The binder covers an exposed β-strand on a Rhizobiaceae thioesterase, together with the neighbouring face of the sheet and a loop beside it.

Target sequence: MITGVAGGSVNKEPVGFLEFEVPFRDVDMHGEMYRAVYVHRAEEALATFWARRPASKGDPHFTVAKVTCTFHAALRLGDAVRMDVHVSKIGVKSAGFIVRMTRGNDEVAEAEIVWTACDREKKEPVALPEDLRDWLYQFLD

Starting minibinder, 67 residues: GIIIEYNFASEAEVEMFLEIYKVLKKQGKGIDDALEIVRKVYGKEKYLPIAYYAYANEDELEERARQ

A model of the two together, with the target as the first chain:
């Protein structure tokens, strides 16, 4: 569990989440969920947070610039999984998210996903528009 | 635990960028200035992956630049 210790935040709840049971197609021949599926589901969970953003004409495109995933325990067929999303950092041109993955009370994995804002046409990094930056700050752990 | 990490830039590209950044940092300049040198010298194709790396890894970049 990561709390916003530096900010003294009272925002203990995730800003987005996803729940699923591990289906047969996601399990490898060793009985474990494929590592790529952890990342895929984490990005789906992040999308539940982004869905909260009202449509805004000035919003840039985001490119996933970094993904880090730490694995603590294997997930297996039929395991009930919860993925909880937190906003972990806000830079000039980027936003970072933590997706914490649990089975029951046990954390099984944690992903960091960093988005970098870019121009839709040129695909070059751009500063976060101020209204988007302000909106994200409301959720910062 | 096992860690998987994906970034746009190769380690060689990151090392090259760090050498440029260390020099500019001593002159009081920042990441944007170093990236502009990469764009001018090596072009947009080299600039883009390095820029995405730099803005996604600012804390790590600062730590590595301290030597």
């Amino acid at each position: 569990m990561i709390t916003g210790v530096a900010g003294g935040s009272v925002n203990k709840e995730p800003v987005g989440f996803l729940e699923f049971e591990v289906p047969f197609r996601d399990v490898d021949m060793h009985g474990e969920m494929y590592r790529a599926v952890y990342v895929h589901r984490a990005e789906e969970a992040l999308a539940t947070f982004w869905a909260r953003r009202p449509a805004s004409k000035g919003d840039p495109h985001f490119t996933v610039a970094k993904v880090t995933c730490t694995f603590h325990a294997a997930l297996r067929l039929g395991d009930a999984v919860r993925m909880d999303v937190h906003v972990s950092k806000i830079g000039v041109k980027s936003a970072g998210f933590i997706v914490r993955m649990t089975r029951g009370n046990d954390e099984v994995a944690e992903a960091e996903i960093v988005w970098t804002a870019c121009d839709r046409e040129k695909k070059e990094p751009v500063a976060l528009p101020e209204d988007l930056r302000d909106w994200l700050y409301q959720f910062l752990d | 635990g096992i860690i998987i990490e994906y970034n746009f830039a190769s380690e060689a590209e990151v090392e090259m960028f760090l050498e440029i950044y260390k020099v500019l940092k001593k002159q009081g300049k920042g990441i944007d200035d170093a990236l502009e040198i990469v764009r001018k010298v090596y072009g947009k194709e080299k600039y883009l992956p390095i820029a995405y790396y730099a803005y996604a890894n600012e804390d790590e970049l600062e730590e590595r630049a301290r030597q």

The binder's first strand pairs with the target strand running from Thr63 to Phe71. Its third helix lies across target Val114 and Thr116 and reaches the loop carrying Glu124 and Pro125. All structures and binding effects here, however plausible, are computed rather than measured. Each mutant is built on the best design so far, the parent sequence, and compared with it. Substitutions are always in the binder.

## Mutant 1

When you put Ile3→Phe and Ala56→Phe into the binder, predicted affinity falls sharply. Binder Ile3 only grazes the target, whereas Ala56 sits against target Val114 and hydrogen-bonds through its backbone to target Lys89. The mutant has no reliable bound pose. A ring may not fit where the methyl group was, though the two substitutions can't be separated.

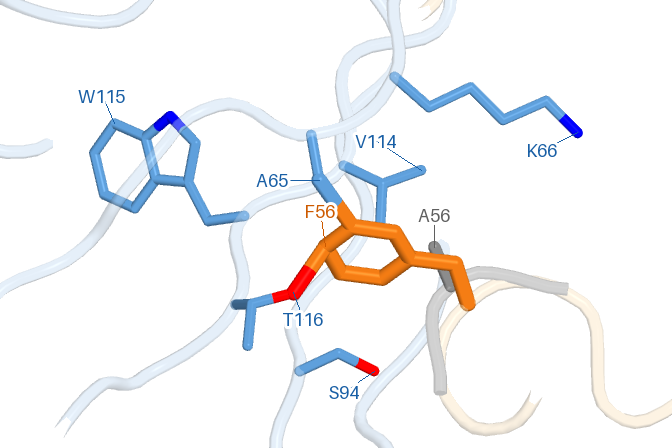
Ala56→Phe near target Val114 and Ser94, with the old side chain gray, the new one orange and target residues blue. Only one of the repeated predictions is pictured each time, with dashes for its possible hydrogen bonds; some don't hold up in repeat predictions, and the text doesn't count them.

## Mutant 2

Ile4→Lys with Tyr52→Glu yields a binder predicted to grip less firmly than the parent sequence. Binder Ile4 rests on target Phe71, and binder Tyr52 covers target Thr63, Ala65, Thr116 and Pro125. No convincing complex emerges, plausibly because both substitutions bring charge to largely nonpolar contacts.

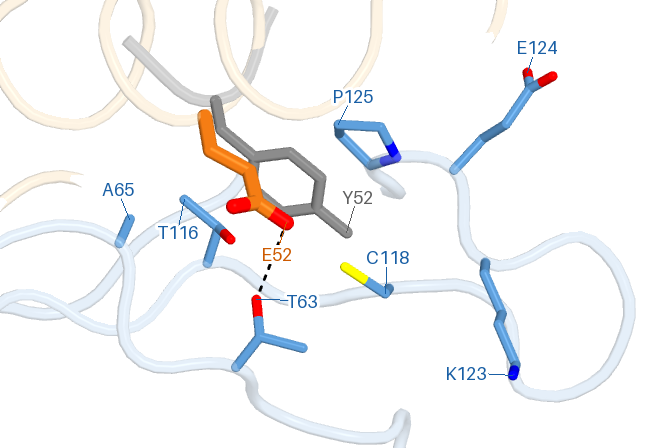
Tyr52→Glu beside target Thr63, Ala65, Thr116 and Pro125.

## Mutant 3

With Tyr47→Trp and Tyr52→Ile in place, predicted binding rises greatly. The larger ring at 47 keeps target Glu124 and also reaches Pro125. Binder Ile52 gives up the tyrosine's hydrogen bond to the backbone of target Lys123, but retains its packing, adds target Cys118 and makes a backbone hydrogen bond to target Thr116.

Along the strand, binder Tyr6 now leans on target Val67, and binder Phe8 pairs backbones with target Ala65. The compact isoleucine may let the whole binder seat better, although the credit belongs to the pair. Both substitutions are carried forward.

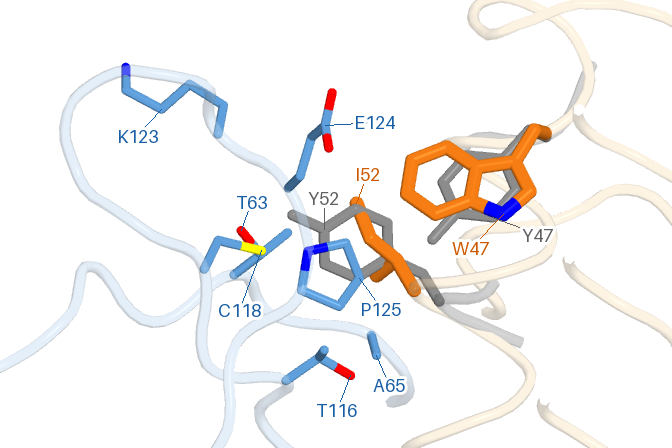
Tyr52→Ile and Tyr47→Trp with target Thr116, Cys118, Glu124 and Pro125.

## Mutant 4

For Asn7→Tyr, the computed verdict is strongly detrimental. Neither side chain does more than brush the target, so local contacts don't explain it. The losses appear elsewhere: binder Ile4 leaves target Arg35, binder Leu48 leaves target Glu124, and binder Phe8 loses its backbone bond to target Ala65. That pattern suggests a shift in how the binder sits.

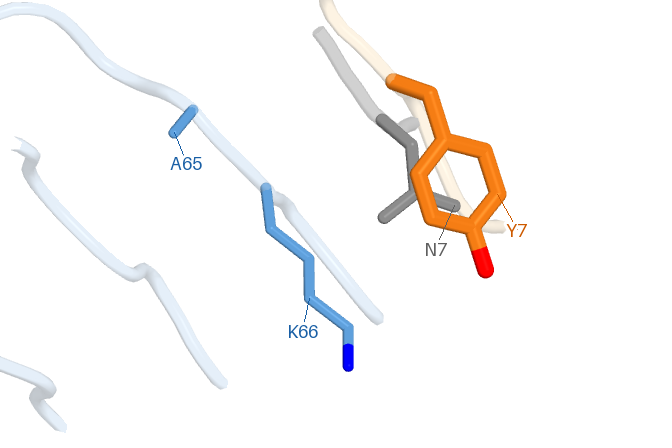
Asn7→Tyr next to target Ala65 and Lys66.

## Mutant 5

Put Ile4→Thr and Ala51→Gln into the binder and expected affinity drops steeply. In the parent sequence, Ile4 touches target Arg35 and Phe71, while Ala51 nestles against target Pro125. The mutant can't be placed with confidence. Threonine offers less hydrophobic surface and glutamine needs more room, so either could be responsible.

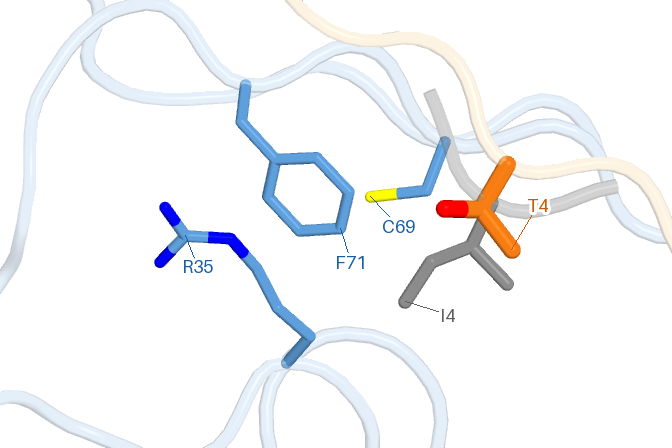
Ile4→Thr with target Arg35, Cys69 and Phe71.

## Mutant 6

Combining Tyr6→Leu, Met16→Glu, Trp47→Tyr and Ala51→Ser gives a much weaker predicted grip, with no dependable pose. Binder Met16 has no lasting target contact, but Tyr6 lies on target Lys66 and Val67, and binder Trp47 and Ala51 share target Pro125. Packing probably suffers on the strand and the helix at once.

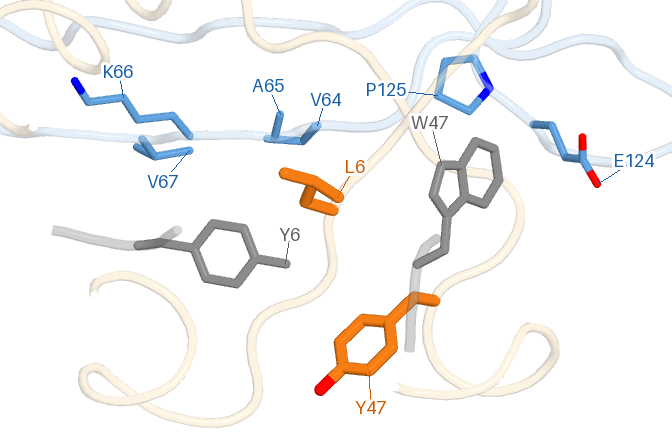
Tyr6→Leu and Trp47→Tyr, laid onto the earlier design's pose, near target Lys66, Val67, Glu124 and Pro125.

## Mutant 7

With Ile52→Lys and Asn57→Asp, modelled binding falls a long way, and the bound arrangement becomes uncertain. Lysine would put a charge in the uncharged patch that binder Ile52 fills, which is a likely cost. Binder Asn57 hydrogen-bonds to target Lys66, and aspartate could in principle do so too, but its effect isn't isolated.

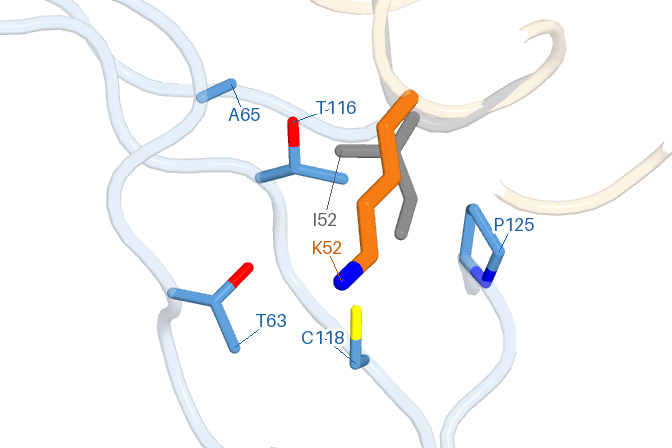
Ile52→Lys among target Thr63, Ala65, Thr116, Cys118 and Pro125.

## Mutant 8

The Tyr6→Asp, Arg39→Lys mutant is predicted to be far worse, and it yields no trustworthy complex. Aspartate removes the ring lying on target Lys66 and Val67, and it is a poor strand former. Lysine keeps the charge of binder Arg39, but may not reproduce its salt bridge to target Glu124.

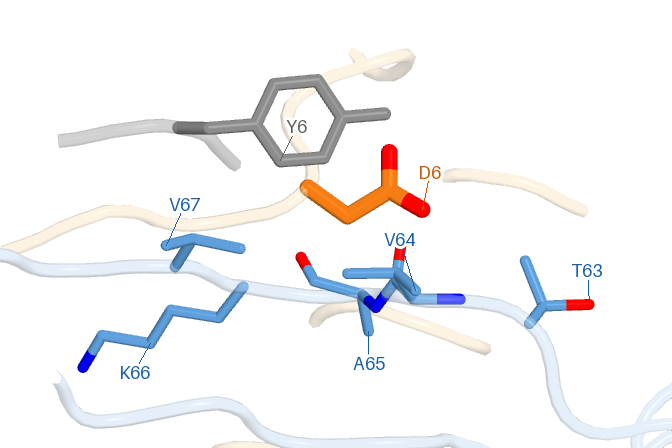
Tyr6→Asp, laid onto the earlier design's pose, along target Thr63 to Val67.

## Mutant 9

When you introduce Ile4→Val, Glu5→Asp, Ile52→Lys and Ala56→Thr, predicted affinity plunges and no clear pose remains. Lysine at 52 is again a suspect. However, valine also trims the side chain facing target Phe71, and threonine adds bulk against target Val114. Binder Glu5 has little contact to lose.

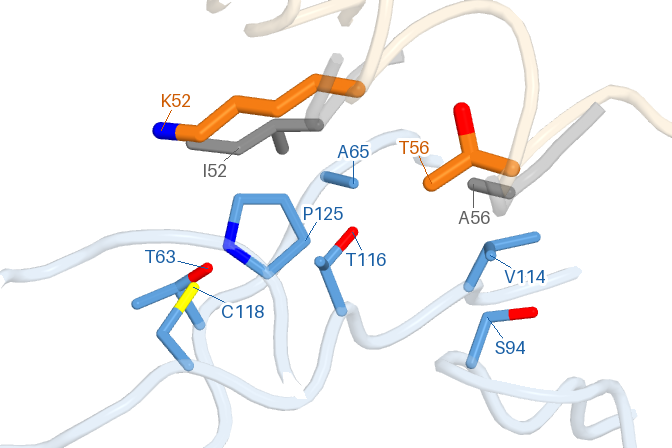
Ala56→Thr and Ile52→Lys near target Val114, Thr116 and Cys118.

## Mutant 10

Ile4→Phe with Ile31→Leu yields a binder expected to grip more firmly than the parent sequence. Binder Phe4 keeps target Phe71 and the backbone bond to Cys69, while exchanging target Arg35 for the hydrophobic Val39 and Val67. Binder Tyr6 also picks up target Val64. Position 31 makes no consistent contact either way, so the ring is the likelier cause, though it isn't tested alone. Both substitutions join the parent sequence.

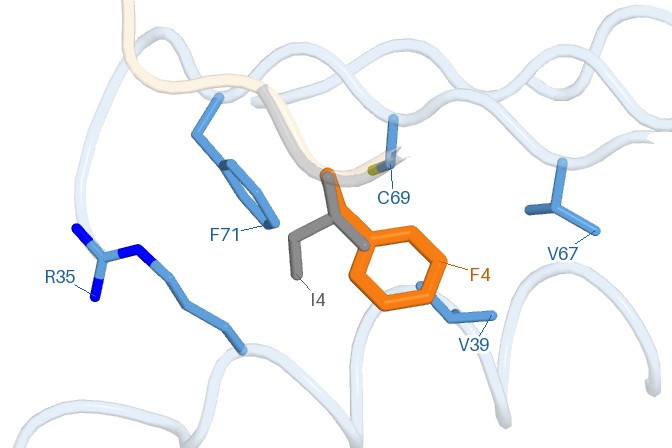
Ile4→Phe with target Arg35, Val39, Val67, Cys69 and Phe71.

## Mutant 11

With Gly1→Ala, Phe8→Leu, Arg39→Lys and Ala56→Phe in place, predicted binding falls heavily. There is no reliable pose to inspect. Crowding at target Val114 would fit both this result and mutant 1, but the packing on target Thr63 and Ala65 from binder position 8 and the salt bridge from position 39 are also at risk.

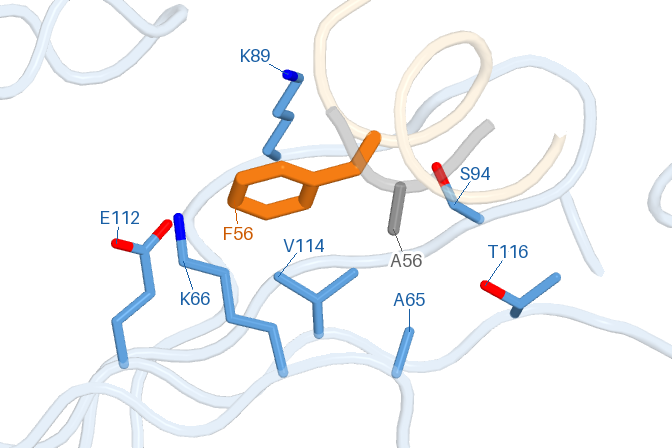
Ala56→Phe near target Lys89, Ser94 and Val114.

## Mutant 12

On Tyr6→Leu plus Ile52→His, the prediction is strongly unfavorable. Binder Leu6 keeps the backbone bond to target Val67 but loses all the tyrosine's packing. Binder His52 hydrogen-bonds to target Thr116 and still meets Thr63, yet lets go of target Ala65, Cys118 and Pro125. The backbone bond from binder Phe8 goes too. Small gains elsewhere apparently can't repay so much lost packing.

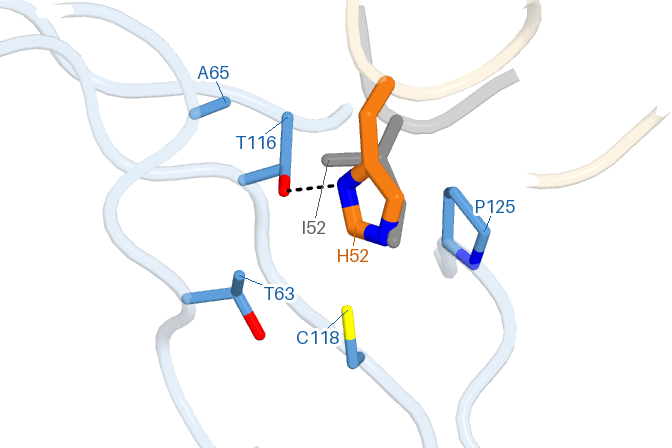
Ile52→His with target Thr63, Ala65, Thr116, Cys118 and Pro125.

## Mutant 13

Put Phe8→His and Trp47→Tyr into the binder and computed affinity falls. Binder His8 stays on target Ala65, swapping contact with target Thr63 for a hydrogen bond to the Val64 backbone. Binder Tyr47 keeps target Glu124 but no longer reaches Pro125. This hints that tryptophan's extra surface matters, though histidine may share the blame.

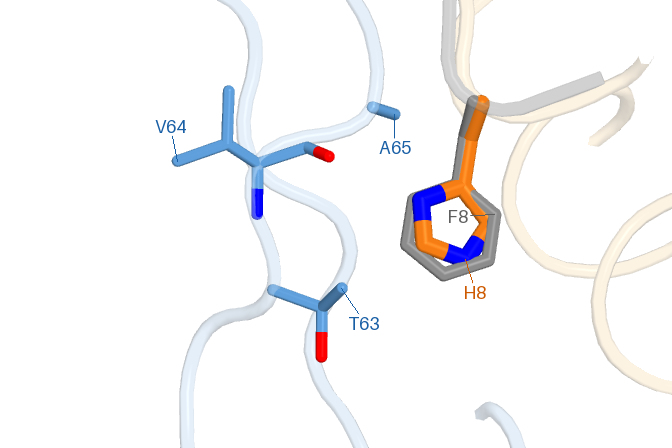
Phe8→His beside target Thr63, Val64 and Ala65.

## Mutant 14

Ile2→Asn yields a firmer predicted grip than the parent sequence. The backbone bond to target Phe71 survives, while the side chain leaves that ring and settles against target Arg35. A polar amide may suit this position, at the edge of the interface and near a charge, better than a greasy group does. The substitution is kept.

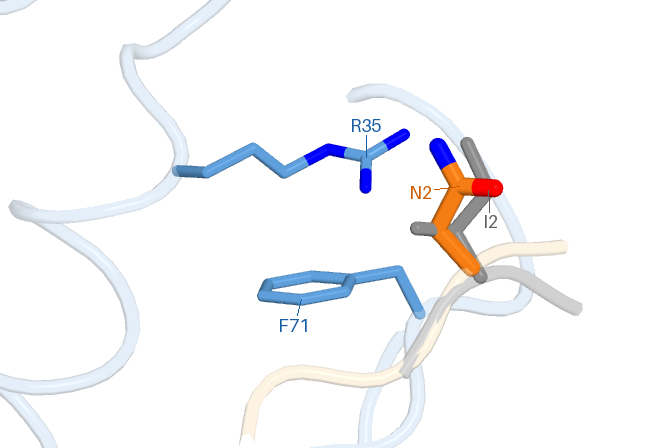
Ile2→Asn with target Arg35 and Phe71.

## Mutant 15

With Gly1→Ser, Ile3→Thr, Phe8→Lys and Asn57→Ser in place, predicted binding rises. Binder Thr3 now rests on target Thr70, and binder Phe4 adds packing against target Cys69. Binder Lys8 loses target Thr63 but keeps both the packing and the backbone bond at target Ala65. Binder Ser1 makes no lasting contact, and Ser57 drops the hydrogen bond to target Lys66.

A snugger strand may outweigh those losses, and position 8 evidently can do without a ring. All four substitutions are carried forward.

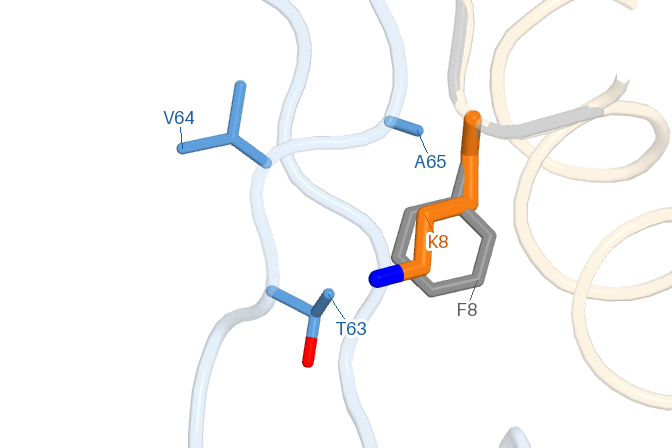
Phe8→Lys beside target Thr63, Val64 and Ala65.

## Mutant 16

For Phe4→Ile, Tyr6→Leu, Ala51→Ser and Ile52→Phe, the modelled verdict is severely detrimental. Binder position 4 loses target Val39 and Val67, position 6 loses its packing on target Val64 and Val67, and position 52 loses target Ala65. Binder Ser51 still meets target Pro125. The backbone hydrogen bonds at the changed positions all persist, which suggests that strand pairing needs side-chain packing to support it.

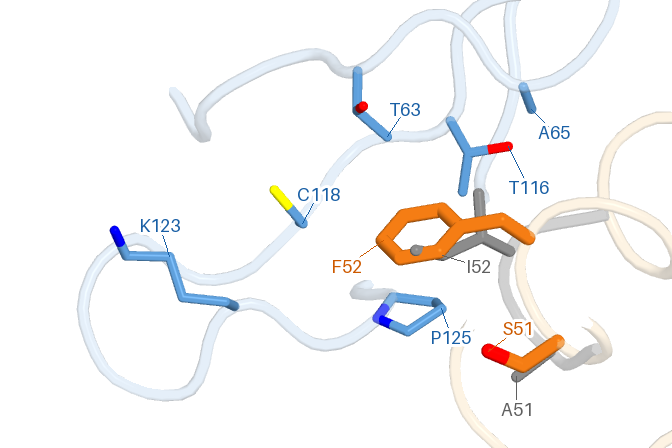
Ile52→Phe and Ala51→Ser near target Ala65, Thr116, Cys118 and Pro125.

## Mutant 17

When you put Asn2→Asp and Glu5→Arg into the binder, predicted affinity roughly holds. Binder Asn2, which by now has only its backbone bond to target Phe71, gives way to an aspartate that adds a salt bridge to target Arg35. Binder Arg5 reaches target Thr68, and binder Tyr53 and Ser57 engage target Lys66, while binder Thr3 slips off target Thr70. Exposed polar contacts compete with water, which may be why they bring no net gain. The parent sequence stays.

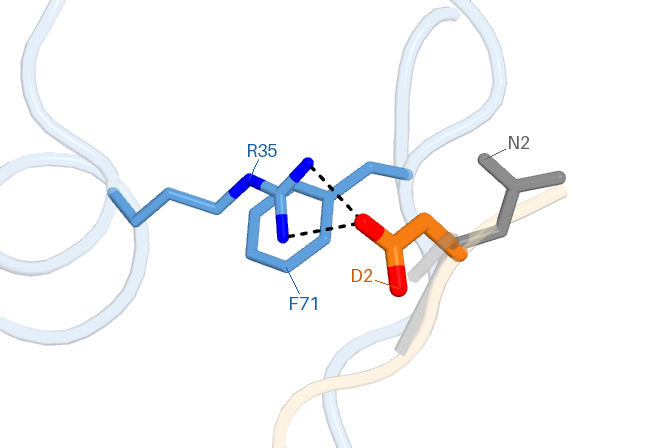
Asn2→Asp with target Arg35 and Phe71.

## Mutant 18

Ser1→Asp, Phe4→Tyr, Ala56→Ser and Glu60→Thr yield a binder predicted to grip less firmly. Binder Asp1 gains a backbone hydrogen bond to target Arg35, and binder Tyr4 and Ser56 keep their predecessors' contacts. However, binder Thr60 forfeits the salt bridge to target Lys66, and binder Ile52 loses target Pro125. Those losses could explain the drop, as could new hydroxyls in nonpolar surroundings.

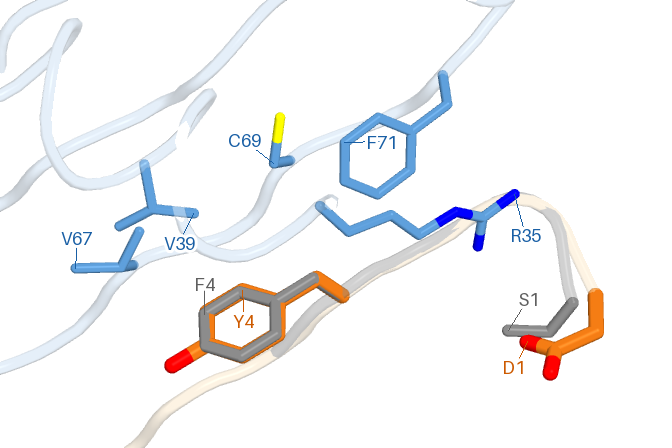
Phe4→Tyr and Ser1→Asp with target Arg35, Val39, Val67 and Phe71.

## What the target wants

The best design is mutant 15, predicted to bind far better than the start. It carries Gly1→Ser, Ile2→Asn, Ile3→Thr, Ile4→Phe, Phe8→Lys, Ile31→Leu, Tyr47→Trp, Tyr52→Ile and Asn57→Ser.

Final sequence: SNTFEYNKASEAEVEMFLEIYKVLKKQGKGLDDALEIVRKVYGKEKWLPIAIYAYASEDELEERARQ

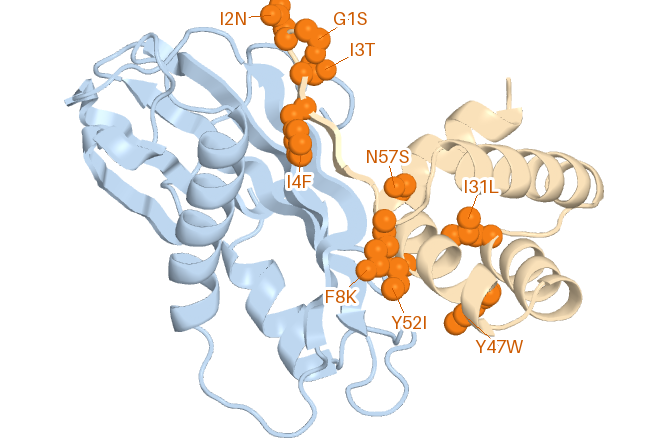
The final complex, with the target pale blue, the binder pale orange and the side chains that differ from the start as orange spheres.

The predictions favor a binder strand whose positions 2, 4, 6 and 8 pair backbones with target Phe71, Cys69, Val67 and Ala65. On that strand they prefer phenylalanine at 4 for the hydrophobic patch around target Val39, tyrosine at 6 over target Val64 and Val67, and a small polar residue at 2.

On the helix they favor tryptophan at 47 and alanine at 51 against target Pro125, isoleucine at 52 over target Thr116 and Cys118, and alanine at 56 against target Val114. Around this core, binder Arg39 and Lys44 pair with target Glu124, binder Glu60 pairs with target Lys66, and binder Tyr55 hydrogen-bonds to target Lys93.

The predictions argue against charge at binder positions 4 or 52, losing the ring at 6, tyrosine at 7, and bulk at 51 or 56. Most of these preferences come from combined substitutions, so they are less certain than the results for Ile2→Asn and Asn7→Tyr, each tested alone.